The target is the HTH-type transcriptional regulator PuuR from Bacillota, or possibly one domain of it.

Target sequence: MDININLEVGRNIKRLREEKKLTLDGAAGVTGVSRSMLAQIEKGDVNPTISVLWKIANGYKVSFSSLIETSMEEMTVVREQDILPIREDGGGYVNYPIFPFDDRKMFETYRIVIEPEGKLCAQPHLAGTEEFITVFRGNVGIEANGRRWELSEGDSIRFKADVPHGYWNMGDSQAQLSMIIFYGRQK

Starting binder sequence: MSPTPRGILDEVSSRGHHHEAYMIQKILMYLKGNIQDDDDRELYEAAKERKRANGWIFDELDQ

A model of the two together, with the target as the first chain:
């Protein structure tokens, strides 16, 4: 079950090169990474250093995130047991990242589980960022820029997340929600 | 810190809390047992500190 991040990185780099319609020679030209090294990376034969990855990201004019996130196929199922959760607030707030950021789509999705008394205070996102939340179990409080909203099961909210904001369980049972973070265009 | 590690950390933190948490998890998984130069080491240590400072628990790394 160990993460095969090298193969994911190689697939991402190949996909990005092909989307930009670059040959390996063309890619070497824009990244400053040799053709043979790029070929080895794309096949998963070598683990590039962070410096090499940074050169590739800059040369392709893509985010570093797009190089190491999970590649998406035409149809993808994500099973909950396969998600590597991120626990906060002593386990009271658990984040299940589902679909990672994609430079073309500019959003990412999460499943969030909040235990009674669980909470998270989040720092502002990038300017223009929006969050879309749907509660599918329990009761959730949302605070953004000093204003508060209370959501029950079935409720949804959209808010500008480029201000300080937070989420907390308002009830006596576990709350569950989906979260979409959309970054939008900055220019 | 070199421009490469700072550049990466600036990017992943600029998108906000949930993105940073996810990316720090991935960075640590990529670099664990795979540090090849000073930039790798610097990023690895900075990512570990960011994880500690935010109180993130990554089951695959903390168990």
């Amino acid at each position: 079950m160990d993460i095969n991040i090298n193969l994911e990185v190689g697939r991402n780099i190949k996909r990005l090169r092909e989307e930009k319609k670059l040959t390996l020679d063309g890619a070497a030209g824009v990244t400053g990474v040799s053709r043979s090294m790029l070929a080895q990376i794309e096949k998963g034969d070598v683990n590039p250093t962070i410096s090499v990855l940074w050169k590739i990201a800059n040369g392709y004019k893509v985010s570093f995130s797009s190089l190491i996130e999970t590649s998406m196929e035409e149809m993808t199922v994500v099973r909950e047991q396969d998600i590597l959760p991120i626990r906060e607030d002593g386990g009271g707030y658990v984040n299940y990242p589902i679909f990672p950021f994609d430079d073309r789509k500019m959003f990412e999705t999460y499943r969030i589980v909040i235990e009674p008394e669980g909470k998270l205070c989040a720092q502002p996102h990038l300017a223009g960022t929006e969050e879309f939340i749907t509660v599918f179990r329990g009761n959730v409080g949302i605070e953004a820029n000093g204003r508060r909203w209370e959501l029950s099961e079935g409720d949804s909210i959209r808010f500008k997340a480029d201000v300080p904001h937070g989420y907390w369980n308002m009830g006596d049972s576990q709350a569950q929600l989906s979260m979409i973070i959309f970054y939008g265009r900055q220019k | 810190m070199s421009p490469t590690p700072r550049g990466i950390l600036d990017e992943v933190s600029s998108r906000g809390h949930h993105h940073e948490a996810y990316m720090i998890q991935k960075i640590l998984m990529y670099l664990k047992g795979n540090i090849q130069d000073d930039d790798d080491r610097e990023l690895y240590e900075a990512a570990k500190e960011r994880k500690r400072a935010n109180g993130w628990i990554f089951d695959e790394l903390d168990q």

All structures and changes in binding described here are computed predictions, and none has been checked by experiment.

## Candidate 1: D39T

The edit D39T reduces predicted binding relative to the starting design, which serves as the template. Binder Asp39, in helix 3, forms a hydrogen bond with target Ser51. Threonine can also form hydrogen bonds, but it is uncharged, has less reach and is less comfortable in a helix. Any of these differences could matter. The candidate yields no reliable model of the complex, so the cause stays open, and Asp39 is retained.

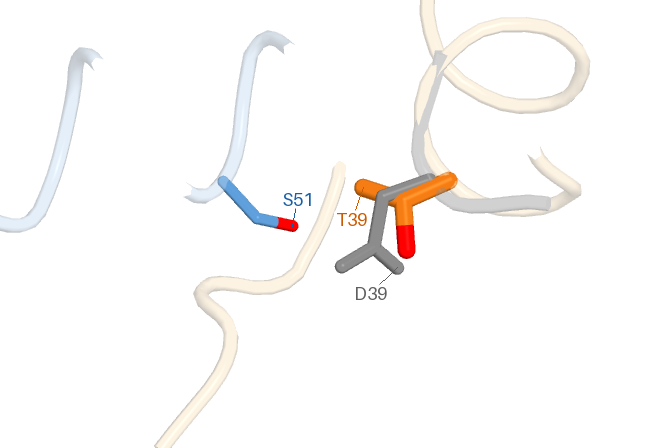
D39T is shown beside target Ser51, with the old side chain in gray, the new one in orange and the target in blue. These views use one predicted model apiece and draw its polar contacts as dashes; the text goes by what most predictions agree on, which may be fewer bonds.

## Candidate 2: V12Y

With V12Y, the candidate ranks far lower than the template. Binder Val12, in helix 1, has no consistent contact with the target, and the tyrosine version cannot be placed on the target with confidence. Lost contacts therefore do not explain the result. A large aromatic ring may crowd the interface or disturb the binder's own fold, so a position without contacts is not necessarily free to vary. The edit is dropped.

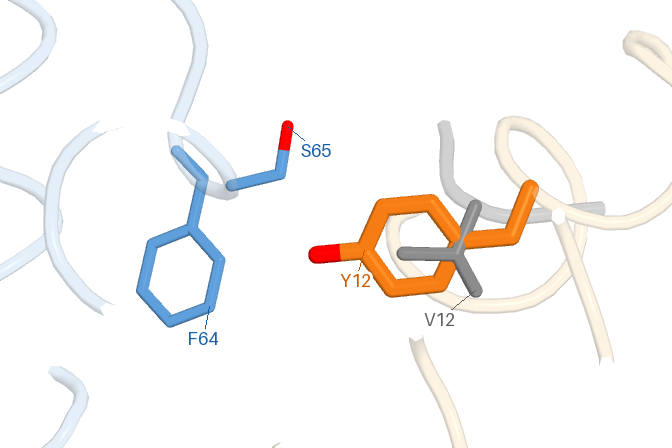
Close-up of V12Y with target Phe64 and Ser65.

## Candidate 3: D40I

D40I is predicted to be severely damaging. In helix 3, binder Asp40 lies against target Thr49 and forms a hydrogen bond with the backbone of target Ile50. An isoleucine side chain cannot make that bond and could leave the backbone group without a partner. This is a plausible cause, although the modelled complex is too uncertain to confirm it. The template keeps Asp40.

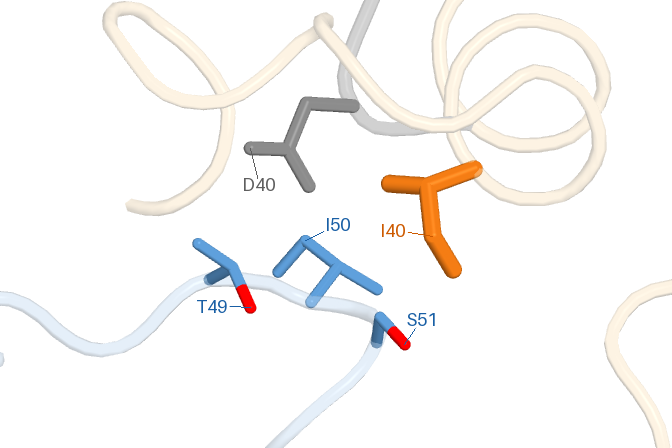
D40I with target Thr49, Ile50 and Ser51.

## Candidate 4: I8L

Predicted binding is weaker after the edit I8L. Binder Ile8, in helix 1, rests on a hydrophobic patch formed by target Ile50, Trp54 and Phe64. Leucine still touches the two aromatic residues but loses Ile50. Nearby, binder Thr4 loses target Ile50 and Trp54, and binder Glu11 no longer lies against target Ser63.

Leucine and isoleucine have the same atoms and differ in where they branch. The result suggests that this patch selects for shape, and that a small mismatch can unsettle neighboring turns of the helix. Ile8 stays.

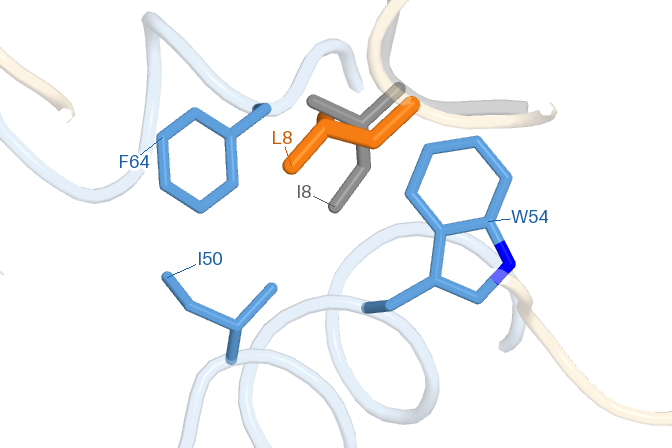
I8L beside target Ile50, Trp54 and Phe64.

## Candidate 5: Q25R

Q25R leaves predicted binding essentially unchanged. Binder Gln25, in helix 2, donates a hydrogen bond to the backbone of target Leu84 and leans on target Ile86. Arginine preserves both interactions, adds a bond to the backbone of target Pro85 and also lies along Leu84.

Elsewhere, binder Arg15 trades its hydrogen bond to target Ser65 for a backbone-mediated one with target Tyr183. Binder Met23 and Met29 lose contact with target Phe64 and Leu84, respectively. The gains and losses may simply cancel, and the template keeps Gln25.

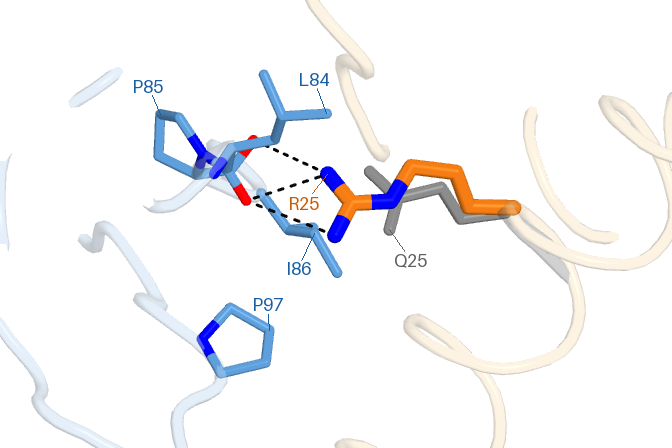
Q25R with target Leu84, Pro85, Ile86 and Pro97.

## Candidate 6: E11F

The E11F candidate is inferior by the score. From helix 1, binder Glu11 touches target Ser63 and Phe64 and forms hydrogen bonds with the backbone of Phe64 and Ser65, as well as with the Ser65 side chain. A carboxylate is well suited to accepting bonds from such a cluster of donors.

Phenylalanine lies against target Trp54 and Ser63 but makes none of these bonds. Binder Thr4 also loses target Ile50 and Trp54, and binder Ile27 loses target Phe64. The new aromatic contact apparently cannot replace the polar network, and the edit is not kept.

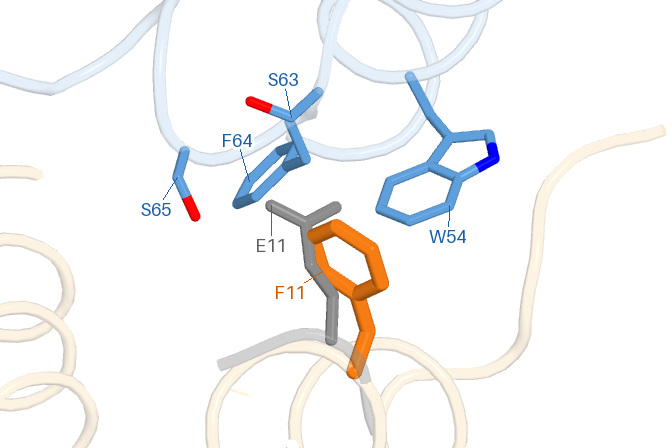
E11F among target Trp54, Ser63, Phe64 and Ser65.

## Candidate 7: Y22R

Y22R improves predicted binding. Binder Tyr22, in helix 2, sits against target Pro97 and Pro100. Arginine gives up Pro100, keeps Pro97 and reaches target Glu69, where it packs and forms a salt bridge. Its long aliphatic stem can cover a nonpolar surface while its positive tip pairs with an acid.

The neighbors adjust too. Binder Met23 gains contact with target Glu69, and binder Lys26 forms a salt bridge with target Glu8. Binder Arg15 loses its bond to target Ser65, and Met23 leaves target Phe64. The new charge pairs probably outweigh these losses, and this candidate becomes the template.

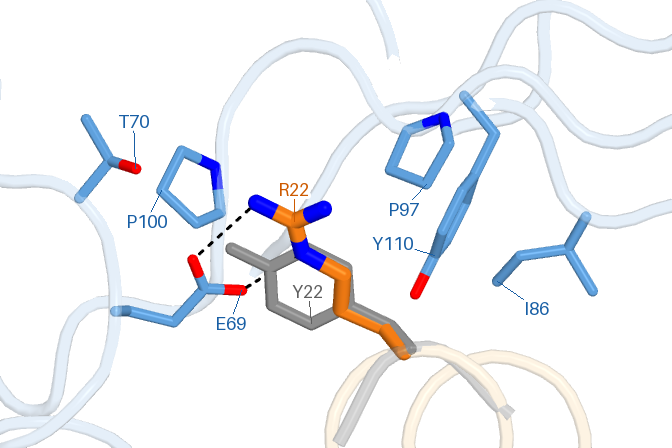
Y22R with target Glu69, Thr70, Ile86, Pro97, Pro100 and Tyr110.

## Candidate 8: K26R

Adding K26R to the new template is predicted to be advantageous. Binder Lys26, one helical turn from Arg22, already pairs with target Glu8 and touches target Ile68 and Glu69. Arginine retains all of this, adds contact with target Ile5 and donates a hydrogen bond to the backbone of Ile68. Binder Arg22 also gains a hydrogen bond to target Thr70.

Since the charge is the same, the benefit probably comes from the broad guanidinium group, which can donate bonds in several directions at once. The template now carries Y22R/K26R.

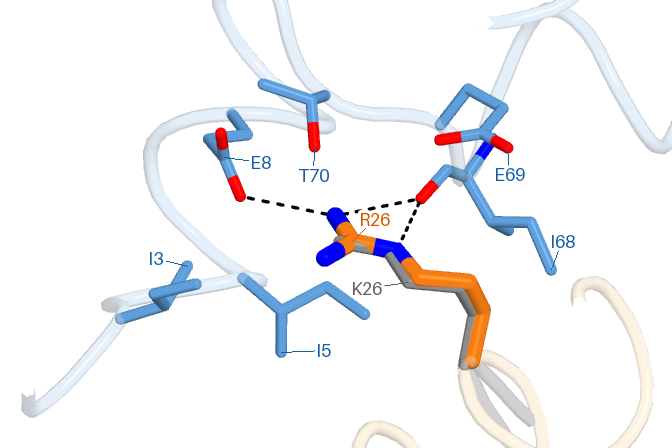
K26R with target Ile3, Ile5, Glu8, Ile68, Glu69 and Thr70.

## Candidate 9: R22S

Predicted binding is much weaker with R22S. The small serine only grazes target Glu69, Ile86 and Pro97, losing arginine's packing, its salt bridge to Glu69 and its hydrogen bond to target Thr70. A new contact between binder Met29 and target Ile3 does not compensate. Taken with the tyrosine result, this suggests that position 22 needs enough size to reach the target and benefits further from a positive charge. Arg22 remains.

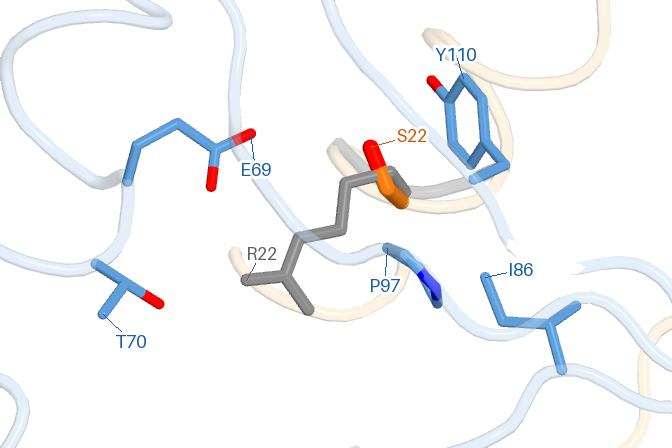
R22S with target Glu69, Thr70, Ile86, Pro97 and Tyr110.

## Candidate 10: R26N

R26N ranks lower than the template. Asparagine still touches target Ile68 and forms a hydrogen bond with target Glu69. Being short and neutral, however, it loses the salt bridge to target Glu8, the contact with target Ile5 and the bond to the Ile68 backbone. A local polar bond seems to be only a partial substitute for arginine's reach and charge, and the edit is discarded.

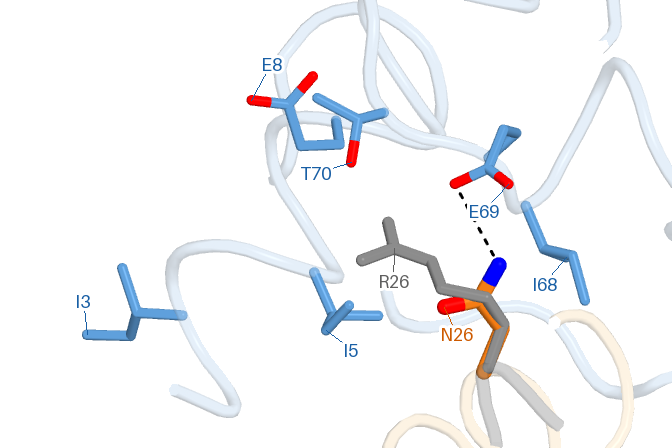
R26N with target Ile3, Ile5, Glu8, Ile68, Glu69 and Thr70.

## Candidate 11: E11H

The edit E11H sharply reduces predicted binding. Histidine makes only glancing contact with target Ser63, Phe64 and Ser65, and the glutamate's hydrogen bonds disappear. Binder Thr4 again loses target Ile50 and Trp54, and binder Asp39 loses Ile50. Binder Pro3 picks up Trp54 and binder Tyr30 picks up Ile50.

Both rings tried here lose the same polar network, which suggests that the carboxylate anchors helix 1. Histidine may fare especially poorly because it also lacks phenylalanine's packing. Glu11 is retained.

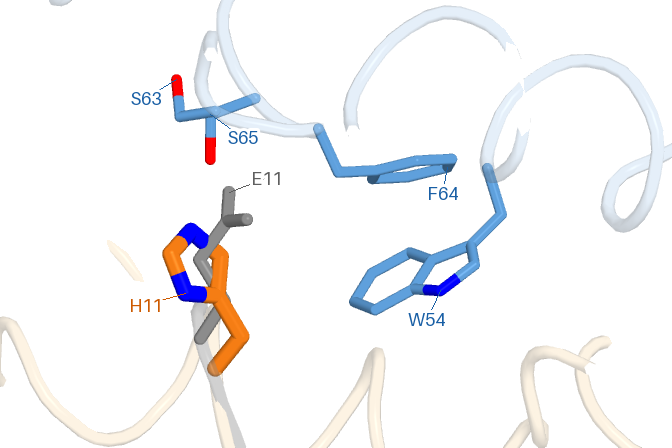
E11H among target Trp54, Ser63, Phe64 and Ser65.

## Candidate 12: S14R

S14R is predicted to be tolerated, with no clear gain or loss. Binder Ser14, at the end of helix 1, forms a backbone-to-backbone hydrogen bond with target Leu126. Arginine preserves this bond and adds some packing against the leucine. Because the bond uses main-chain atoms, the side chain probably matters little. The template keeps Ser14.

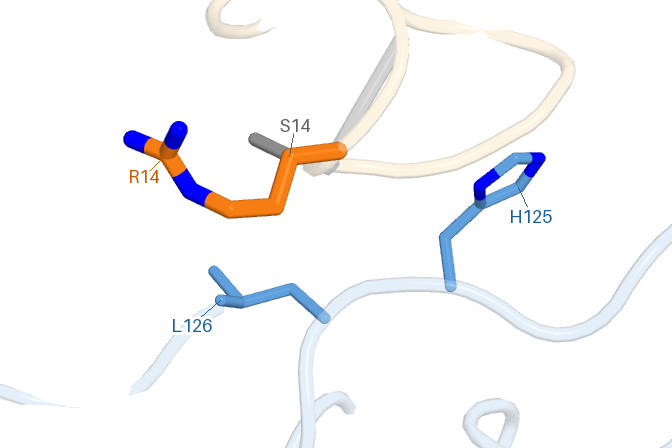
S14R beside target His125 and Leu126.

## Candidate 13: R26H

The R26H candidate is far inferior by the score. Of arginine's partners on the target, histidine touches only Ile68 and makes no bond to its backbone. The salt bridge to Glu8 and the contacts with Ile5 and Glu69 are gone, and binder Arg22 loses its bond to target Thr70. Histidine is shorter and mostly uncharged at neutral pH, which likely makes it a poor match for this acidic site. Arg26 stays.

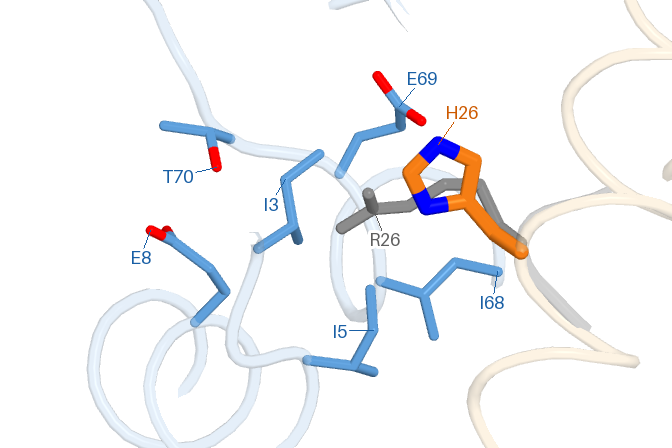
R26H with target Ile3, Ile5, Glu8, Ile68, Glu69 and Thr70.

## Candidate 14: I57E

After I57E, predicted binding is about the same. Binder Ile57, in the C-terminal loop, lies against target Arg87 and shares a backbone-to-backbone hydrogen bond with it. Glutamate keeps the bond and loses the packing. It forms no salt bridge with Arg87, a reminder that nearby opposite charges do not always pair. The main chain seems to do the work here, and the edit is not carried forward.

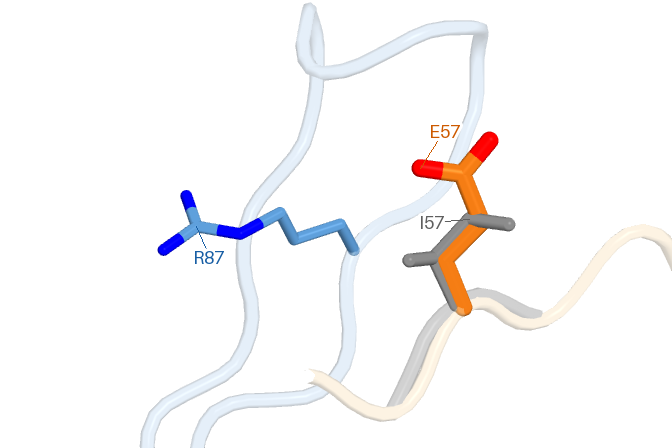
I57E beside target Arg87.

## Candidate 15: R26V

R26V ranks far below the template. Valine retains only the packing against target Ile68, and its side chain can form neither a salt bridge nor a hydrogen bond. Binder Arg22 loses its bond to target Thr70, while binder Met23 and Tyr30 lose packing on target Ile68 and Pro48, respectively.

Valine and histidine both lack polar contacts here and both cost Arg22 its Thr70 bond. Asparagine keeps a polar contact and spares that bond, which may explain its smaller penalty. The template is unchanged.

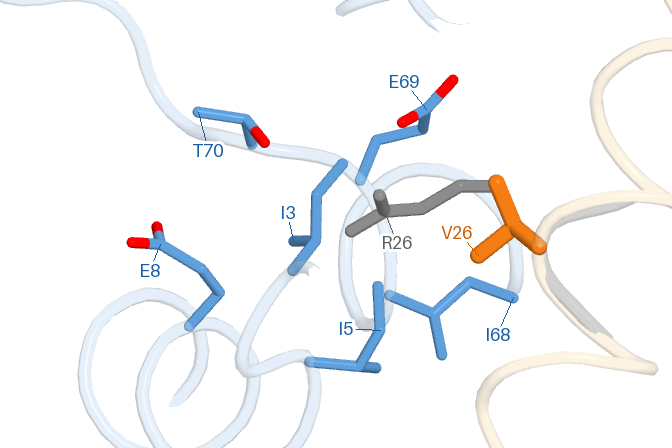
R26V with target Ile3, Ile5, Glu8, Ile68, Glu69 and Thr70.

## The resulting design

The best design carries Y22R/K26R. It ranks far higher than the starting design, and its interface is predicted with confidence.

Final binder sequence: MSPTPRGILDEVSSRGHHHEARMIQRILMYLKGNIQDDDDRELYEAAKERKRANGWIFDELDQ

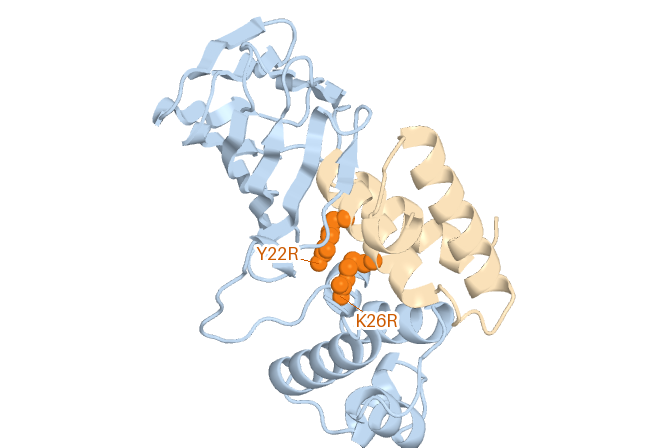
The whole final complex, with the target in pale blue, the binder in pale orange and the side chains that differ from the start as orange spheres.

## What this target wants from a binder

The predictions favor long, positively charged side chains at binder positions 22 and 26, facing target Glu69 and Glu8. Arginine does best among the residues tried at each, probably because it combines a salt bridge with packing and hydrogen bonding. Short or neutral replacements are best avoided.

In binder helix 1, the models favor isoleucine at position 8 for the target's Ile50, Trp54 and Phe64 patch, and glutamate over a ring at position 11 for target Phe64 and Ser65. They also disfavor tyrosine in place of the small Val12. In helix 3, they favor keeping Asp39 and Asp40 beside target Thr49 through Ser51, although the replacements give uncertain structures.

Binder positions 14, 25 and 57, whose hydrogen bonds go to the target's backbone, accept the substitutions tried without a predicted benefit. Binder His17, His18, His19, Tyr30 and Trp56 also pack and form hydrogen bonds at the modelled interface, but they are not varied, so their preferences remain unknown. Overall, the predictions favor preserving the close hydrophobic fit and the acidic anchors while reaching the target's glutamates with arginine.